# A nanobody against a Bacteroidota response regulatory domain-containing protein

Our target is a response regulatory domain-containing protein from Bacteroidota: MKKILIVDDEPNIVMSLEYTFKKNNFEVFIARDGQEALDILKNQLPDIIILDVMMPMVDGYSTLEQIKQEPRLENCKVIFLSAKNKEKDIEKGLSLGANLYITKPFSLKKLVEQAQELLN

Here is the starting nanobody, numbered sequentially along its chain: QVQLVESGGGSAQPGGSLRLSCAVSGSLSNIKSMGWFRQAPGKQRELVARIYAEDGKTNYADSVKGRFTISRDNGWNTVYLQSNSLKPEDSAVYYCNVADSSEGLSFFYAYWGQGTQVTVSS

Computed backbone of the complex, before any changes:
Amino acid sequence: MKKILIVDDEPNIVMSLEYTFKKNNFEVFIARDGQEALDILKNQLPDIIILDVMMPMVDGYSTLEQIKQEPRLENCKVIFLSAKNKEKDIEKGLSLGANLYITKPFSLKKLVEQAQELLN
Amino acid sequence: QVQLVESGGGSAQPGGSLRLSCAVSGSLSNIKSMGWFRQAPGKQRELVARIYAEDGKTNYADSVKGRFTISRDNGWNTVYLQSNSLKPEDSAVYYCNVADSSEGLSFFYAYWGQGTQVTVSS
């Protein structure tokens, strides 16, 4: 069973992602900010992380930087899912090592398809 | 699947030159940019040079300006880094990068090569 960590503080986004990924046979973990995500990652090794950029305290960019410092997480796929849609924001996320950057609003169906393709 | 394969790395003397190549294959939808990054032991990966598909503009790290030149073929199947006046500080693993987007404006992808070592003797 594939594992996914969803890191986002928007309840409707989290509910939609959780429901859809559970229907696609993922084990779903949820964090509401970057620190909670890093705490979960101490004990879990997800196949894929969906990571919001705009979070209080530890933002998504800082969270990804810390993830990339951990050798045991080197195979985790990372998708940014963010309202930040400027070219510089997208470039920054991809340059930090995200496999995919998705701007809001987004197609949930396409997100799931692309997540599955990253794990193909 | 998209694959990026770097070549042209190796050893050089200070003041020497190397030409790095990156062959890009697979299904890309709408290339946004291609570039070169590098990572020395114990350091974070850093941008070296990038070339944008829309307007052909280039961006270089300050540490390589005037010494390195990024270029590409007409089909965006190969991106090059001509690395002149090499210094020991240029020693690193060099990674090719492609930024791509799928149909629409919401999905943006990054692809990376496995890297090629450049070593400039001290």

All structures here are computed, and each mutation's effect is inferred from the predicted interface rather than measured.

## Y52K + A110L

The first mutant ranks worse than the start. In the nanobody's CDR2, Y52 lies against target E91 and hydrogen-bonds to it; lysine forms a salt bridge with target E87 instead. In CDR3, leucine at 110 still touches target L94 but loses alanine's backbone hydrogen bond to target N99. Hydrogen bonds from our R50 and S102 to target S95 and K110 also disappear. We keep the start.

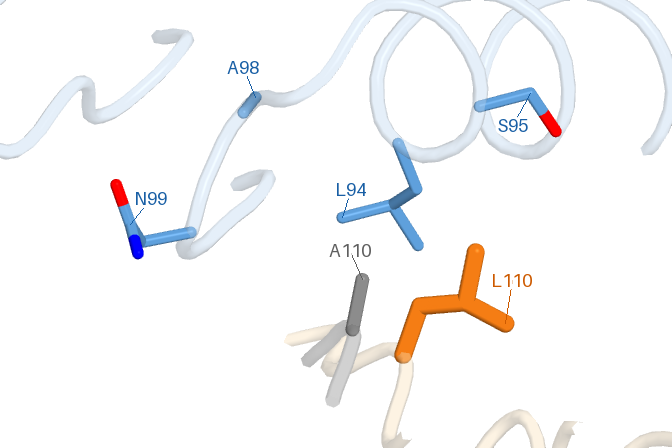
A110L near target L94, S95, A98 and N99, with the old side chain gray, the new one orange and target residues blue. Only one of the repeated predictions is pictured each time, with dashes for its possible hydrogen bonds; the text follows the consensus of the predictions, so the two can differ.

## R50G + F108L + Y109W

This one ranks far worse. Originally, R50 makes a salt bridge with target E91, while in CDR3, F108 rests on target I90 and Y109 on target L100 and Q114. The mutant cannot be placed reliably, so we cannot tell which change does the damage.

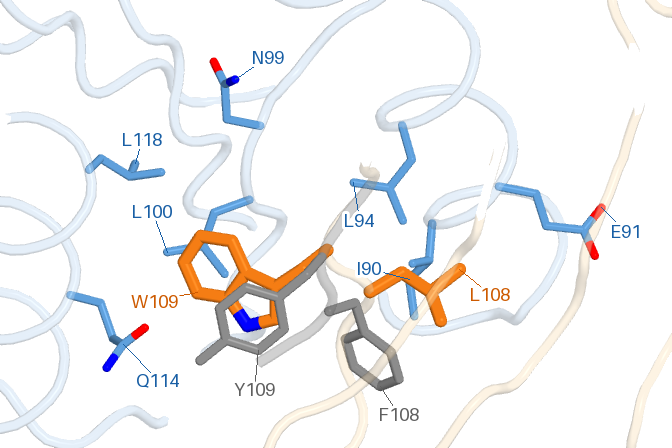
F108L + Y109W laid onto the earlier design's pose, near target I90, L94, L100 and Q114.

## L105H + Y109L

The modelled interface deteriorates. In CDR3, L105 only grazes target T103, and histidine finds no lasting partner. Leucine at 109 stays on target L100 but, lacking tyrosine's length and hydroxyl, loses the packing and hydrogen bond with target Q114. The start remains the running best.

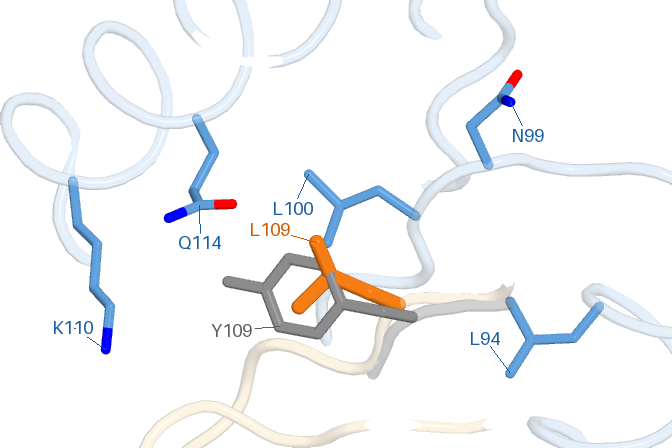
Y109L beside target L100 and Q114.

## E103L + F108I + Y109A

This combination is computed to be unfavorable. Leucine at CDR3 position 103 trades a salt bridge with target K110 for contact with target Q114. Isoleucine at 108 preserves both the I90 contact and a backbone hydrogen bond to target Y101, but alanine at 109 hardly reaches the target. Our R50 and S102 lose their hydrogen bonds again.

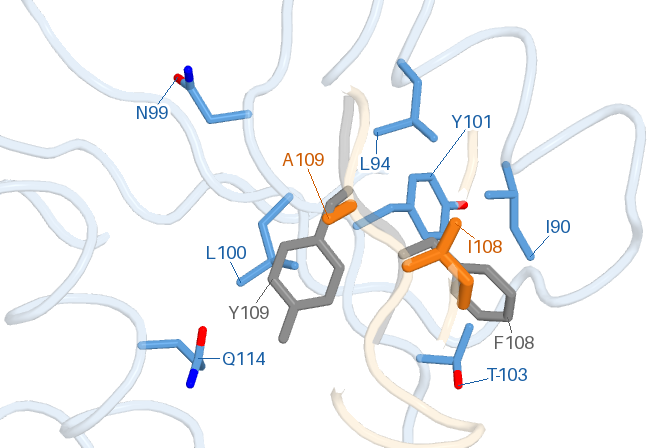
F108I + Y109A near target I90, L100, Y101 and Q114.

## R50N + Y52E

The mutant ranks far worse, with no trustworthy placement on the target. Both original CDR2 residues engage target E91. Removing a positive charge and adding a negative one beside that glutamate plausibly creates repulsion, though we have no dependable structure to check.

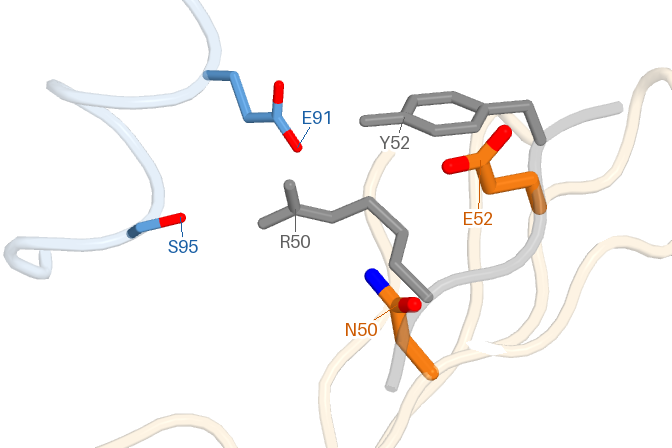
R50N + Y52E near target E91 and S95.

## K32N + E103W + F108I

Here the modelled interface deteriorates sharply, and the pose is uncertain. The changes remove CDR1's K32, which brushes target E87, along with E103's salt bridge and F108's ring. We have seen isoleucine at 108 keep its contacts, so the other mutations are reasonable suspects, but nothing separates them.

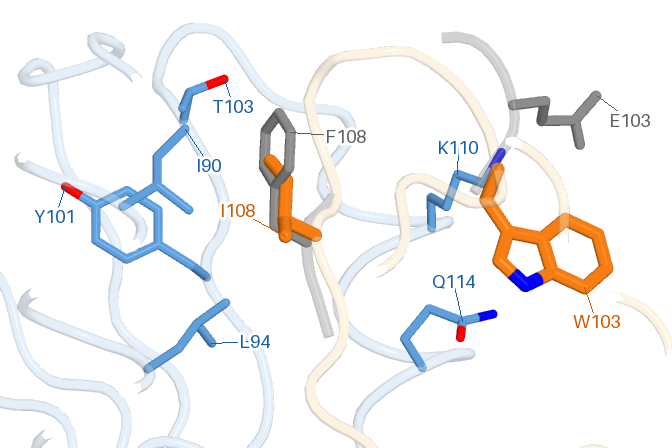
F108I + E103W near target I90, Y101 and K110.

## A99F + E103D + Y109R

This mutant ranks better and becomes the running best. In CDR3, A99 has no steady partner, whereas phenylalanine reaches target E91 and L94, plausibly covering unused surface. Aspartate at 103 touches target K110 without the earlier salt bridge. Arginine at 109 only skims the area around target L100, Q114 and E117.

Elsewhere, our S106 gains a hydrogen bond to target T103, our F107 reaches target F106, and our S102 loses its bond to target K110. The new ring is a tempting explanation, but the mutations share the credit.

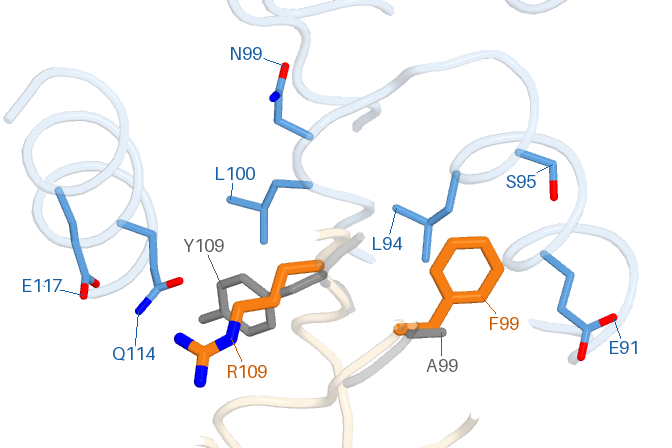
Y109R + A99F near target E91, L94, L100, Q114 and E117.

## Y52K + F99M + S106L

The result ranks worse than the running best. Lysine at 52 again abandons target E91 for E87. Methionine at 99 keeps the ring's partners and adds target S95. Leucine at 106 retains the backbone bond to target T103 but has no hydroxyl for the additional one, and our F107 leaves target F106. Both Y52K mutants fare worse, hinting that the tyrosine matters.

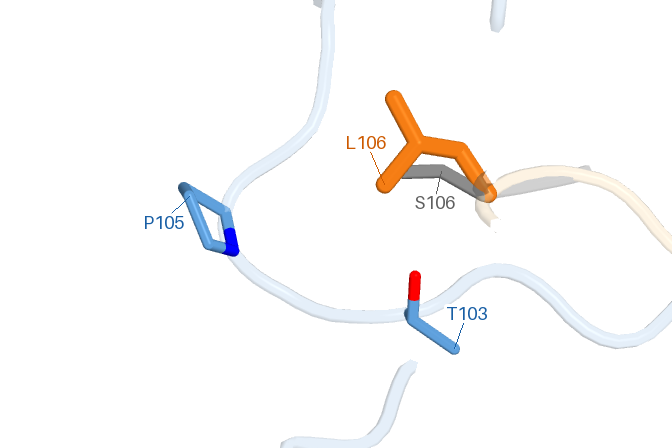
S106L beside target T103 and P105.

## F99L + D103E + R109T

These changes are computed to be unfavorable. Leucine at 99 holds target L94 but misses E91, glutamate at 103 loses target K110, and the short threonine at 109 no longer approaches target Q114 or E117. Our F107 also leaves target F106. New packing from our L105 and S106, against target K110 and T103, apparently fails to compensate.

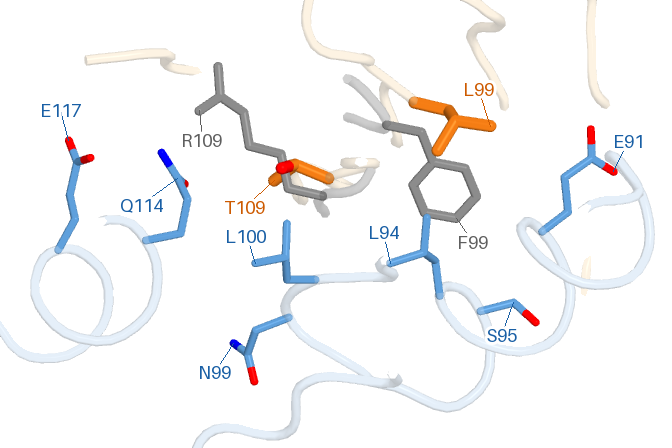
F99L + R109T near target E91, L94, Q114 and E117.

## S101A + F108W

The modelled interface improves, and we carry both mutations forward. CDR3 position 101 makes no steady contact either way. Tryptophan at 108 keeps target I90 and the backbone bond to Y101, while its larger ring extends to target E87 and L94. That broader coverage probably outweighs losing our S106's extra hydrogen bond and our F107's contact with target F106, although an indirect effect of S101A remains possible.

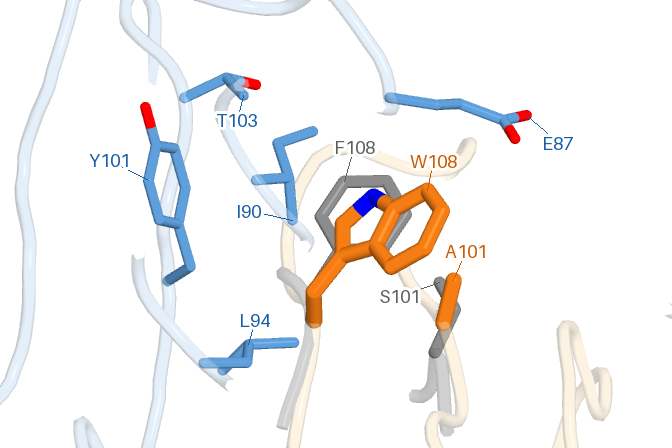
F108W + S101A near target E87, I90, L94 and Y101.

## K32I + S106R + A110G

This mutant ranks far worse. In the running best, K32 forms a salt bridge with target E87, which isoleucine cannot make. Arginine at 106 keeps the backbone bond to target T103. Glycine at 110 loses both the packing against target L94 and the backbone bond to N99, perhaps because it lacks a methyl group and loosens the loop. Our R50 regains its salt bridge with target E91, without rescuing the mutant.

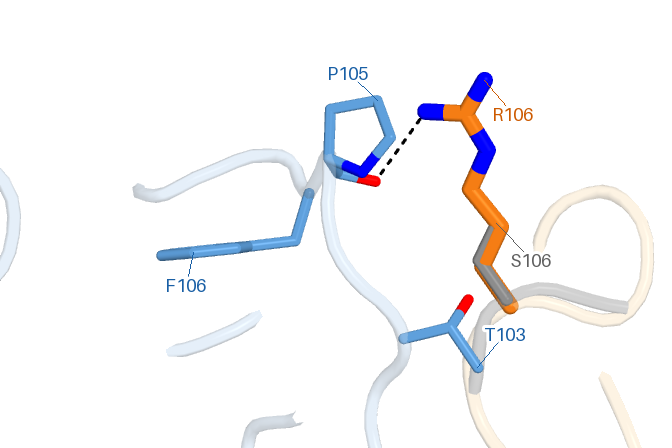
S106R near target T103, P105 and F106.

## K32Y + D103A + F107Q

The modelled interface deteriorates. Tyrosine at 32 swaps the salt bridge with target E87 for packing and a hydrogen bond at E91, which our R50 also engages. Alanine at 103 loses target K110. Now consider F107, which nestles among target L100, I102, K110, L111 and Q114. Glutamine retains only Q114, suggesting that a polar side chain suits this largely hydrophobic patch poorly.

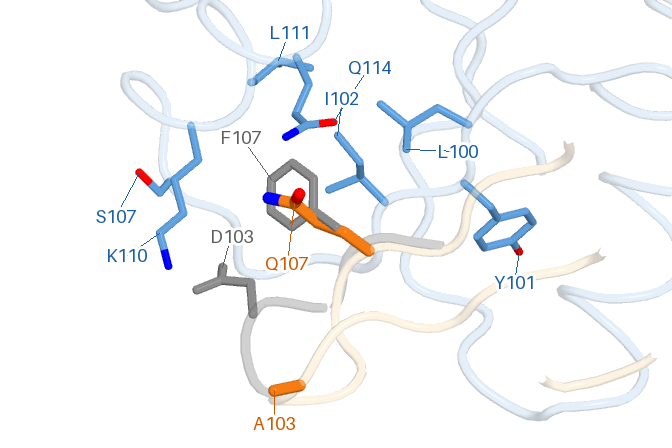
F107Q + D103A near target L100, I102, K110, L111 and Q114.

## R50K + S106D

The ranking is essentially unchanged, so the running best stays. Lysine at 50 gives up arginine's hydrogen bond to target S95. Aspartate at 106 keeps the backbone bond and adds a salt bridge with target K110. Meanwhile, our W108 gains target E91 and our F107 loses target K110 and L111. The gains and losses may simply cancel.

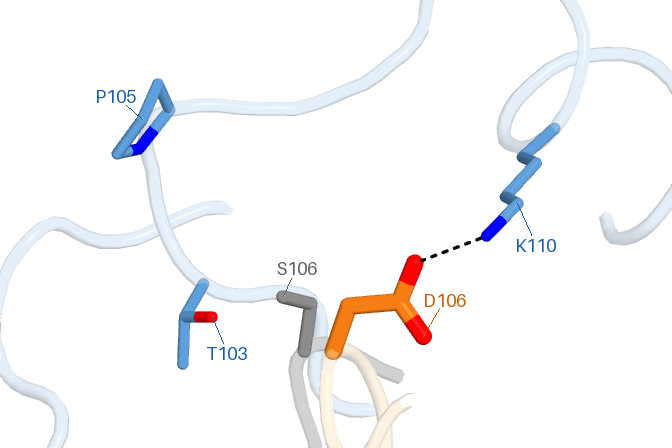
S106D near target T103, P105 and K110.

## K57R + S106T + F107I

This mutant ranks better, and we adopt all its mutations. CDR2 position 57 has no steady target contact before or after. Threonine at 106 keeps the backbone bond to target T103, and isoleucine at 107 retains just I102 and Q114 of phenylalanine's partners, so the contacts do not explain the gain. Both residues are beta-branched, and might favor the extended backbone that pairs with the target's strand.

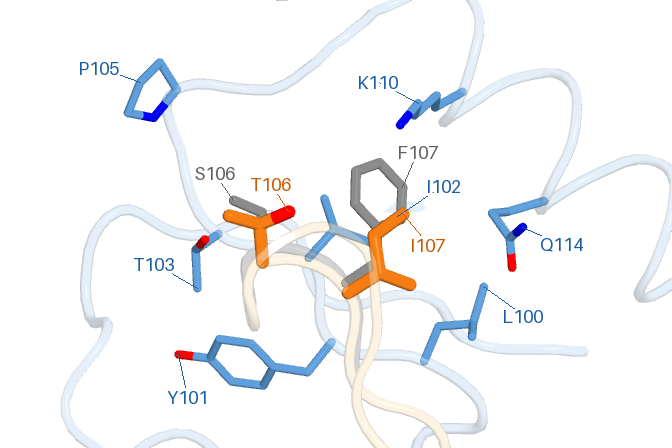
F107I + S106T near target I102, T103 and Q114.

## I107V + R109Q

The pair is computed to be unfavorable, and we leave it behind. Valine, a carbon shorter than isoleucine, keeps target I102 but loses Q114. In the running best, R109 lies against target L100 and hydrogen-bonds to Q114; glutamine keeps only L100. Letting go of Q114 from both positions may explain the decline, despite a new contact between our F99 and target S95.

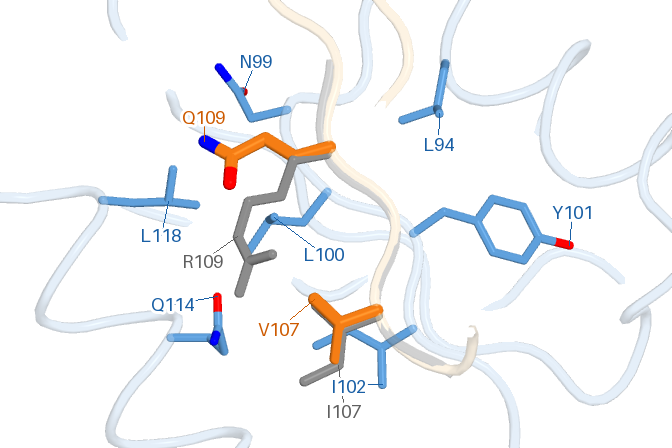
I107V + R109Q near target L100, I102 and Q114.

## What this target wants

The overall best carries K57R + A99F + S101A + E103D + S106T + F107I + F108W + Y109R. It ranks far better than the start, and its predicted interface is confident.

Here is its sequence: QVQLVESGGGSAQPGGSLRLSCAVSGSLSNIKSMGWFRQAPGKQRELVARIYAEDGRTNYADSVKGRFTISRDNGWNTVYLQSNSLKPEDSAVYYCNVFDASDGLTIWRAYWGQGTQVTVSS

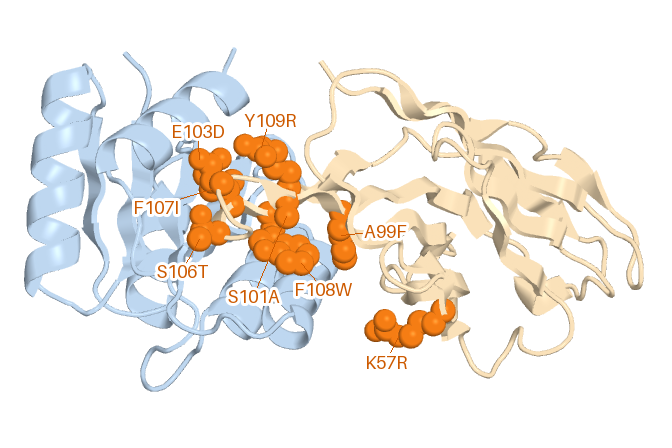
The final complex, with the target pale blue, the nanobody pale orange and side chains that differ from the start as orange spheres.

The predictions favor a CDR3 that runs along the target's strand edge, with backbone hydrogen bonds from nanobody 106, 108 and 110 to target T103, Y101 and N99. Alanine at 110 suits this arrangement, whereas leucine and glycine each lose the bond.

On one side, they favor aromatic rings over the target's helix: W108 against E87, I90 and L94, F99 against E91 and L94, Y52 hydrogen-bonded to E91, and framework F37 against S95. On the other, they favor a hydrophobic isoleucine at 107 reaching target I102 and Q114, a long arginine at 109 spanning target L100 and Q114, and aspartate at 103 forming a salt bridge with target K110.

The predictions argue against making CDR2 more acidic near target E91, replacing the nanobody's Y52 or K32, putting glutamine at 107, or shortening 109. Since every mutant combines several changes, these preferences remain inferences about individual positions.